The target is bacterial adenosylhomocysteine nucleosidase.

Target sequence: MILIIGAMQEEVFALTSLMSDVKSTRVSGVDVYTGVLSNQEVIVAQSGVGKVNAAYTASSLIGVYKPHIVLNIGSAGGLKSDQKHGDMVVATHLQYHDLDIGPGTQTDKRFIFETDANLFQTAKKTLESMEKRYHVGLIVSGDQFVTKSSQAFLNIQKHFSDAICVEMEATAIAHVCHRSQTPFIVLRGLSDVTHDPENDIDFEQYLPLASKVSAALCQAFILNL

Starting minibinder: SEEKMRKLEALFLRHKELYKDLVNQINAAEAAGDEELVMEVAAQSMELTKEYERKKAAIEAEN

All structures and effects on binding described here were predicted by computation, not measured.

## Step 1: F12W

Phe12, on the binder's first helix, lay against target Phe13, Thr16, Val22, Ser24 and Tyr33. So, F12W versus the starting design: the variant was predicted to bind more weakly. Tryptophan lost target Phe13 and Thr16, and binder Lys16 lost its hydrogen bond to the target's Met19 backbone. The larger ring probably fitted this patch less well, and Phe12 stayed.

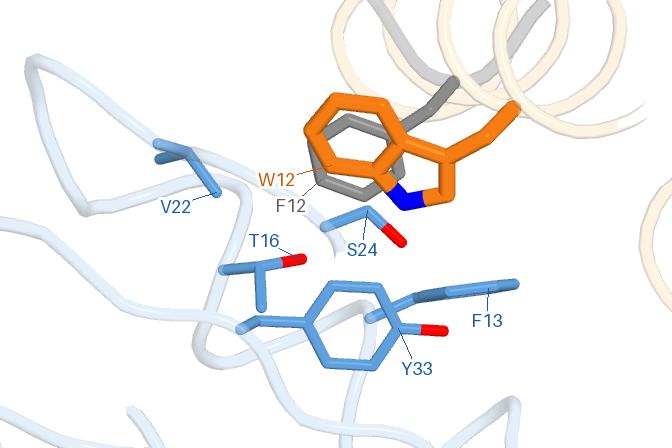
F12W, with the old side chain in gray, the new in orange, and target Phe13, Thr16, Val22, Ser24 and Tyr33 in blue. Dashes in these pictures mark polar contacts in a single prediction; a bond that most other predictions lack is treated as absent in the text.

## Step 2: E30S

Binder Glu30 formed a salt bridge with target Lys212. All told, the E30S variant bound more weakly in the prediction and was dropped. Serine hydrogen-bonded to target Lys132 instead, apparently a poor exchange for a pair of opposite charges.

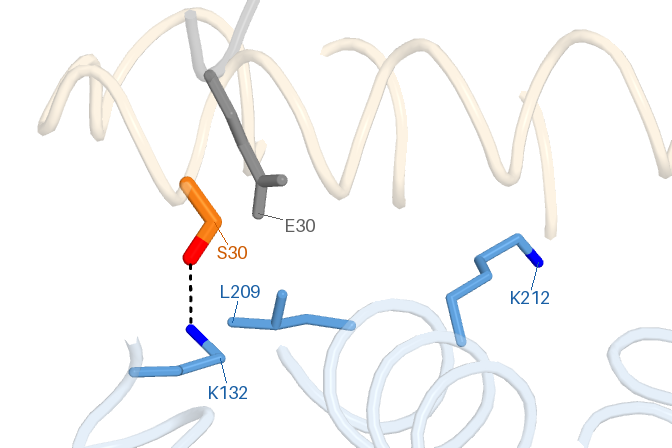
E30S with target Lys132, Leu209 and Lys212.

## Step 3: M46I

Met46, on the binder's second helix, touched target Glu10, Leu207 and Pro208. The binder with M46I was a comparable predicted hit to the working design, which kept methionine. Isoleucine reached only Pro208, suggesting that the longer side chain's other contacts added little.

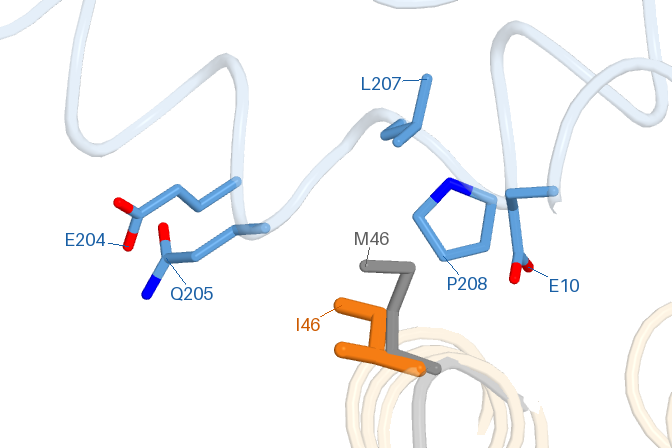
M46I with target Glu10, Leu207 and Pro208.

## Step 4: E53Q

Binder Glu53 rested against target Gln9. So, E53Q versus the working design: the two were predicted to bind alike, and Glu53 remained. Glutamine, similar in shape but neutral, made the same contact, so the charge seemed dispensable.

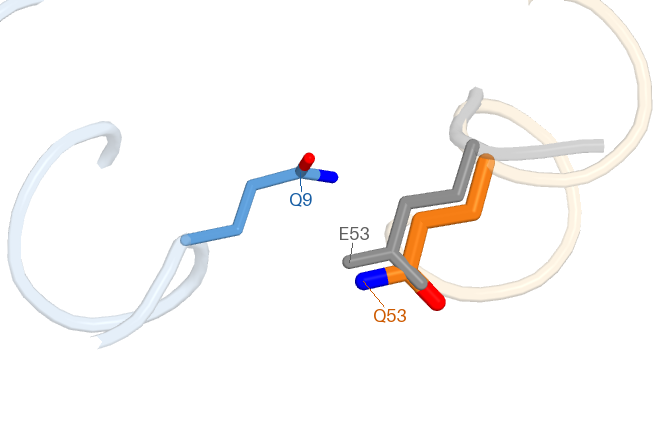
E53Q beside target Gln9.

## Step 5: K56Q

Binder Lys56, on the second helix, formed a salt bridge with target Asp31 but also sat near the positive charge of target Arg26. All told, the K56Q variant was predicted to bind more strongly, and it became the working design.

Glutamine hydrogen-bonded to target Gln9 and Asp31. Elsewhere, binder Glu9 settled against target Ser24 and hydrogen-bonded to its backbone. A neutral amide probably suited this mixed-charge surface because it could engage Asp31 without repelling Arg26.

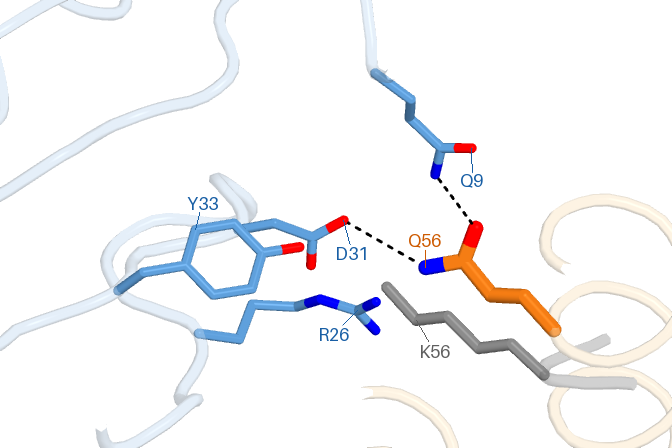
K56Q with target Gln9, Arg26, Asp31 and Tyr33.

## Step 6: M39Q

Binder Met39 lay along target Gln205 and Tyr206. The binder with M39Q was a weaker predicted hit than the working design and was set aside. Glutamine kept Tyr206 but lost Gln205, and a new salt bridge between binder Glu30 and target Lys132 did not compensate. Methionine's nonpolar surface likely packed better here than an amide.

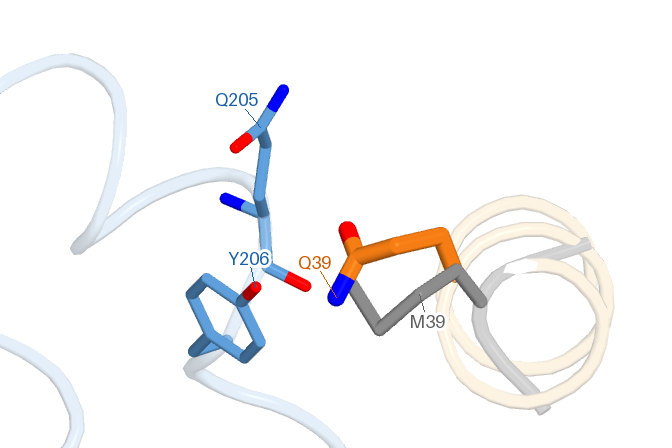
M39Q with target Gln205 and Tyr206.

## Step 7: Y52L

Binder Tyr52 reached from the second helix to target Gln9 and Phe13. So, Y52L versus the working design: predicted binding was far weaker, and tyrosine stayed.

Leucine found no consistent partner on the target. Binder Tyr19 also lost its hydrogen bond to target Glu10, and binder Glu9 came away from target Ser24. The ring's reach may therefore have helped seat both binder helices.

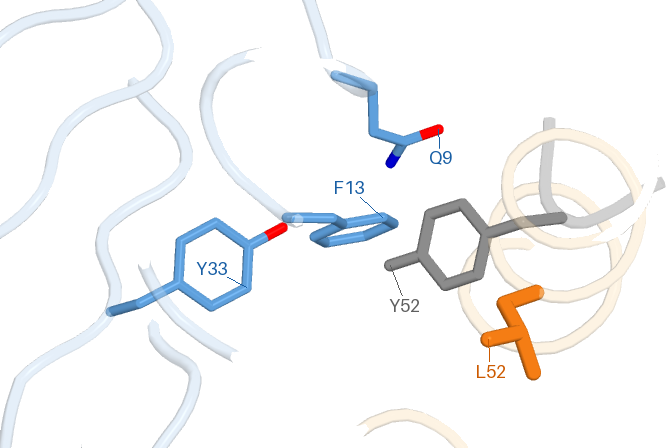
Y52L with target Gln9, Phe13 and Tyr33.

## Step 8: Y19N

Tyr19, on the binder's first helix, covered target Glu10, Phe13, Ala14 and Ser17 and hydrogen-bonded to Glu10. All told, the Y19N variant was computed to bind more weakly and was not kept. Asparagine hydrogen-bonded to target Ser17 and the Phe13 backbone, but these bonds apparently could not replace a broad ring against the target helix.

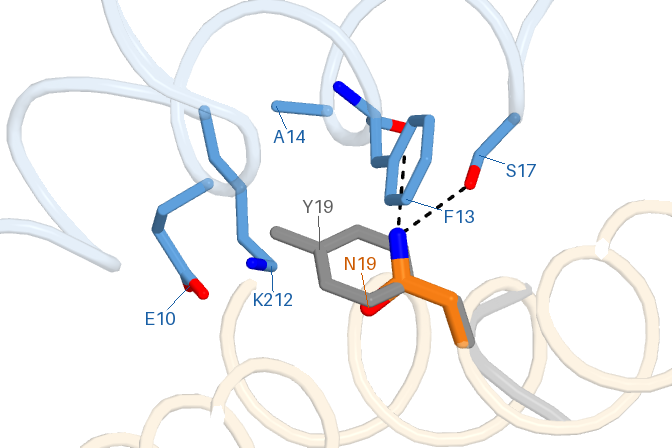
Y19N with target Glu10, Phe13, Ala14 and Ser17.

## Step 9: F12L

Binder Phe12 bridged the target's helical Phe13 and Thr16 and the neighbouring Val22, Ser24 and Tyr33. The binder with F12L was a far weaker predicted hit than the working design and was discarded.

Leucine touched only Tyr33, and the hydrogen bonds from binder Glu9 to target Ser24 and binder Tyr19 to target Glu10 disappeared. With tryptophan also unfavourable, the patch seemed to need a particular shape as well as hydrophobicity.

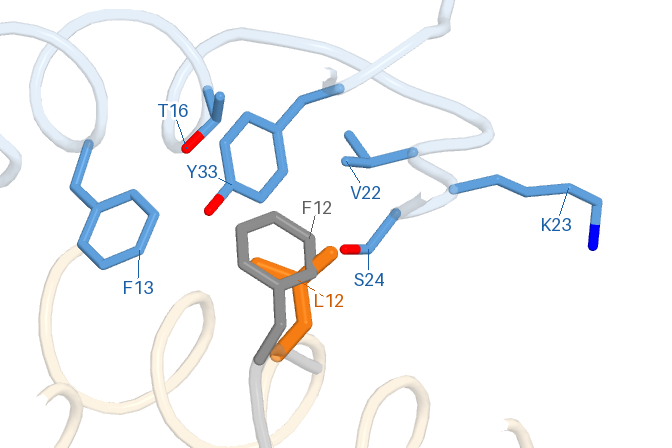
F12L with target Phe13, Thr16, Val22, Ser24 and Tyr33.

## Step 10: Y19Q

This mutation put glutamine in place of binder Tyr19, whose ring lay across target Glu10, Phe13, Ala14 and Ser17. So, Y19Q versus the working design: the variant was expected to bind far more weakly, and Tyr19 remained.

Glutamine only grazed target Glu10, Ser17 and Lys212, while binder Met46 lost target Glu10 and binder Glu9 lost target Ser24. Giving up the ring without gaining asparagine's hydrogen bonds may explain the larger penalty.

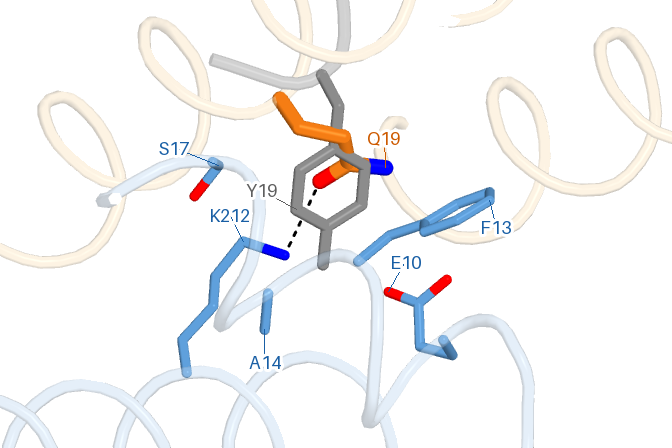
Y19Q with target Glu10, Phe13, Ala14, Ser17 and Lys212.

## Step 11: E53H

Histidine replaced binder Glu53, which leaned on target Gln9. All told, the E53H variant had weaker predicted binding and was dropped. Histidine kept that contact and even added a hydrogen bond to Gln9, so the contacts do not explain the loss.

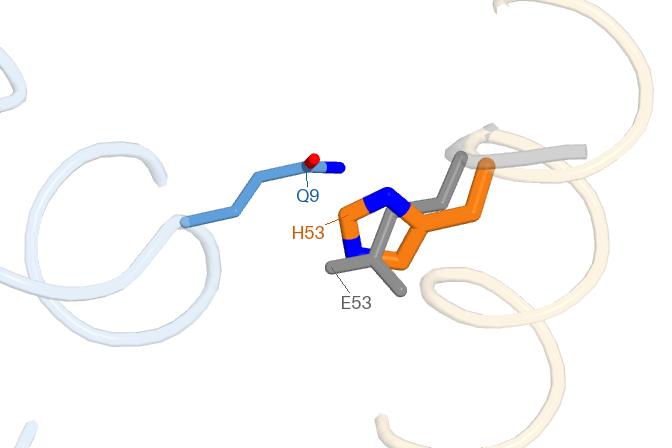
E53H beside target Gln9.

## Step 12: F12V

A small, branched valine replaced binder Phe12 on the patch running from target Phe13 and Thr16 to Val22, Ser24 and Tyr33. The binder with F12V was a weaker predicted hit, leaving the working design unchanged.

Valine retained only Ser24 and Tyr33, again suggesting that phenylalanine best spanned the patch. Why it cost less than leucine is uncertain, though here binder Tyr19 kept its hydrogen bond to target Glu10.

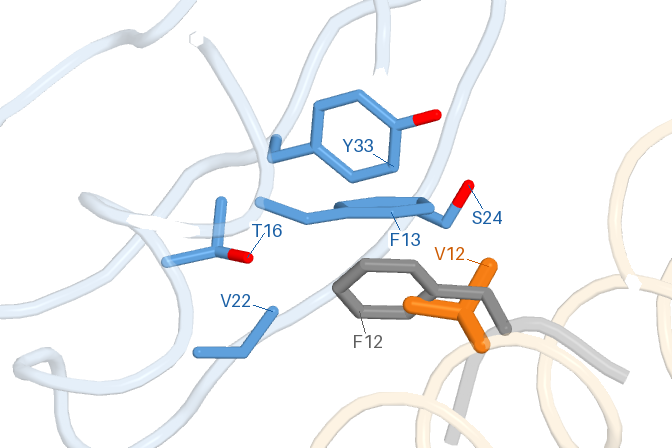
F12V with target Phe13, Thr16, Val22, Ser24 and Tyr33.

## Step 13: E60Y

Glu60, near the binder's C-terminus, formed a salt bridge with target Arg26. So, E60Y versus the working design: predicted binding was about the same, and glutamate stayed. Tyrosine lay against Arg26 and hydrogen-bonded to it and to target Asp31, plausibly offsetting the lost charge pair.

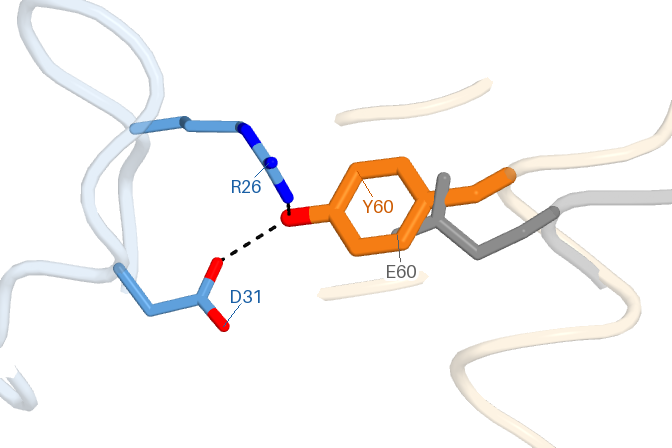
E60Y with target Arg26 and Asp31.

## Step 14: Y19F

This mutation removed the hydroxyl through which binder Tyr19 bonded to target Glu10, leaving the ring that also met target Phe13, Ala14 and Ser17. All told, the Y19F variant was predicted to bind about as well as the working design, which kept tyrosine.

Phenylalanine packed only against target Phe13. Set beside the asparagine and glutamine results, this suggested that the aromatic ring mattered more than the hydrogen bond.

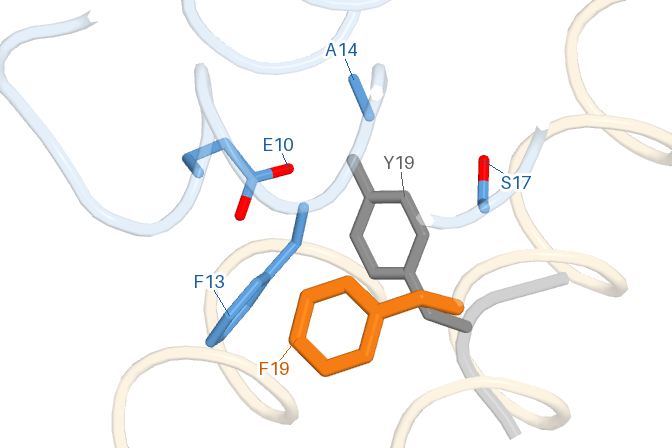
Y19F with target Glu10, Phe13, Ala14 and Ser17.

## Step 15: A42E

Ala42, on the binder's second helix, sat against target Pro208. The binder with A42E was a far weaker predicted hit and was not carried forward.

Glutamate still touched Pro208, but binder Met39 lost target Tyr206, and binder Tyr19 no longer packed against target Glu10. A longer, charged side chain was probably hard to accommodate where a methyl group had allowed close approach.

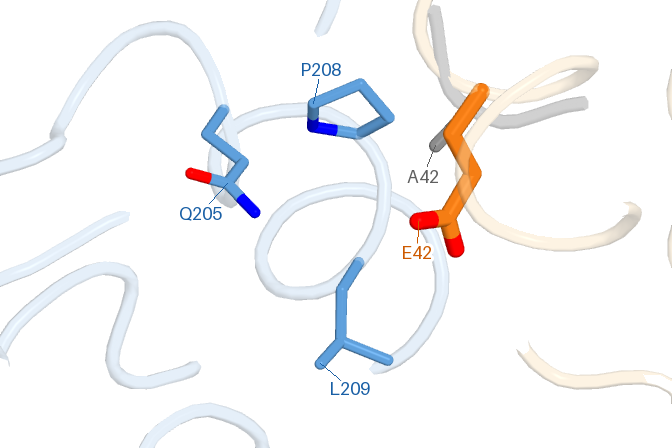
A42E with target Gln205, Pro208 and Leu209.

## Step 16: K16R

Binder Lys16 touched target Ser17 and Val22 and hydrogen-bonded to the backbone of Met19 in a target loop. So, K16R versus the working design: the variant was predicted to bind more tightly, and the mutation was carried forward alongside K56Q.

Arginine kept the Val22 and Met19 interactions and added a hydrogen bond to the target's Thr16 backbone, while binder Lys20 took over the Ser17 contact. The broad guanidinium group likely helped by bridging backbone carbonyls where the target helix ends.

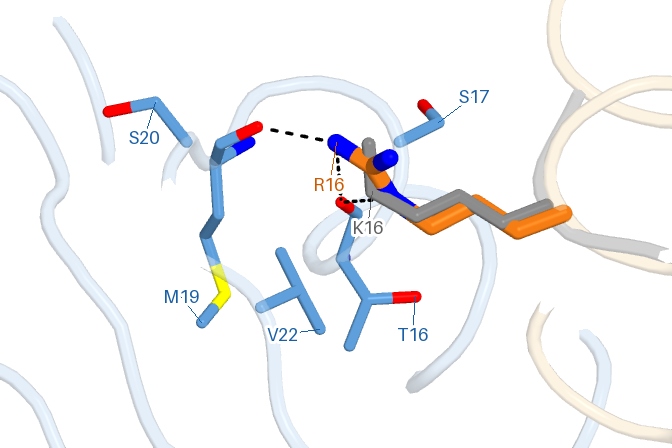
K16R with target Thr16, Ser17, Met19 and Val22.

## Step 17: F12L

With Arg16 now in the binder, leucine again replaced Phe12, which still touched target Phe13, Thr16, Val22, Ser24 and Tyr33. All told, this F12L variant was computed to bind far more weakly, and Phe12 stayed. Leucine again held only Tyr33, and binder Tyr19 let go of target Glu10. The neighbouring arginine apparently could not make up for the missing ring.

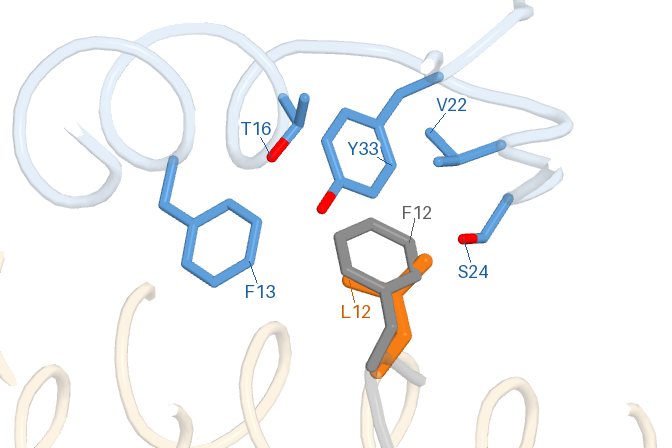
F12L among target Phe13, Thr16, Val22, Ser24 and Tyr33.

## Step 18: H15Y

His15, on the binder's first helix, rested on target Phe13. The binder with H15Y was a stronger predicted hit and became the working design.

Tyrosine had the same partner, but the packing around it changed. Binder Arg16 now lay against target Phe13 and Thr16, and binder Leu13 reached target Val22. Meanwhile binder Phe12 gave up target Val22 and Ser24, and binder Tyr19 left target Ser17. The larger ring may have covered Phe13 better, though the gain could also have come from these neighbouring shifts.

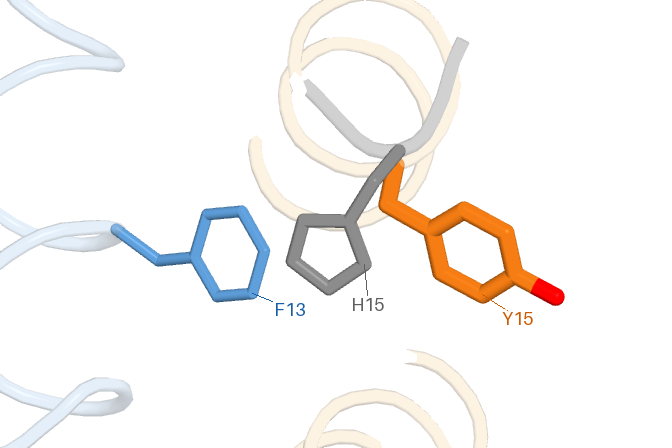
H15Y beside target Phe13.

## The resulting design

The best design overall combined K56Q, K16R and H15Y. It was predicted to bind far better than the starting design, and its interface was modelled with confidence.

Final sequence: SEEKMRKLEALFLRYRELYKDLVNQINAAEAAGDEELVMEVAAQSMELTKEYERKQAAIEAEN

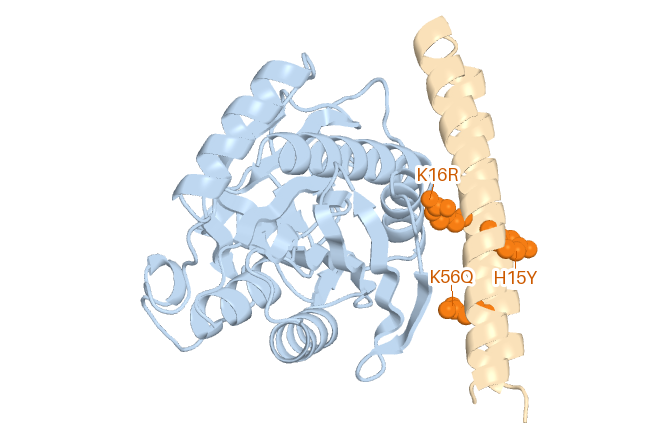
The final complex, with the target in pale blue, the binder in pale orange, and the H15Y, K16R and K56Q side chains as orange spheres.

## What this target wants

The predictions favor aromatic rings around target Phe13: phenylalanine at binder position 12, tyrosine at 15 and 52, and either at 19. Beside this cluster they favor arginine at binder position 16, to bond with the target backbone, and neutral glutamine at 56, where target Arg26 and Asp31 lie close together. Along the target's helix from Gln205 to Lys212, they favor binder Met39, a small Ala42, and an acidic Glu30 paired with target Lys212.

There was some predicted latitude on the binder for isoleucine at 46, glutamine at 53 and tyrosine at 60. The predictions argue against tryptophan or aliphatic side chains at 12, amides at 19 or 39, serine at 30, glutamate at 42, leucine at 52 and histidine at 53, even where such a mutation brings a new hydrogen bond.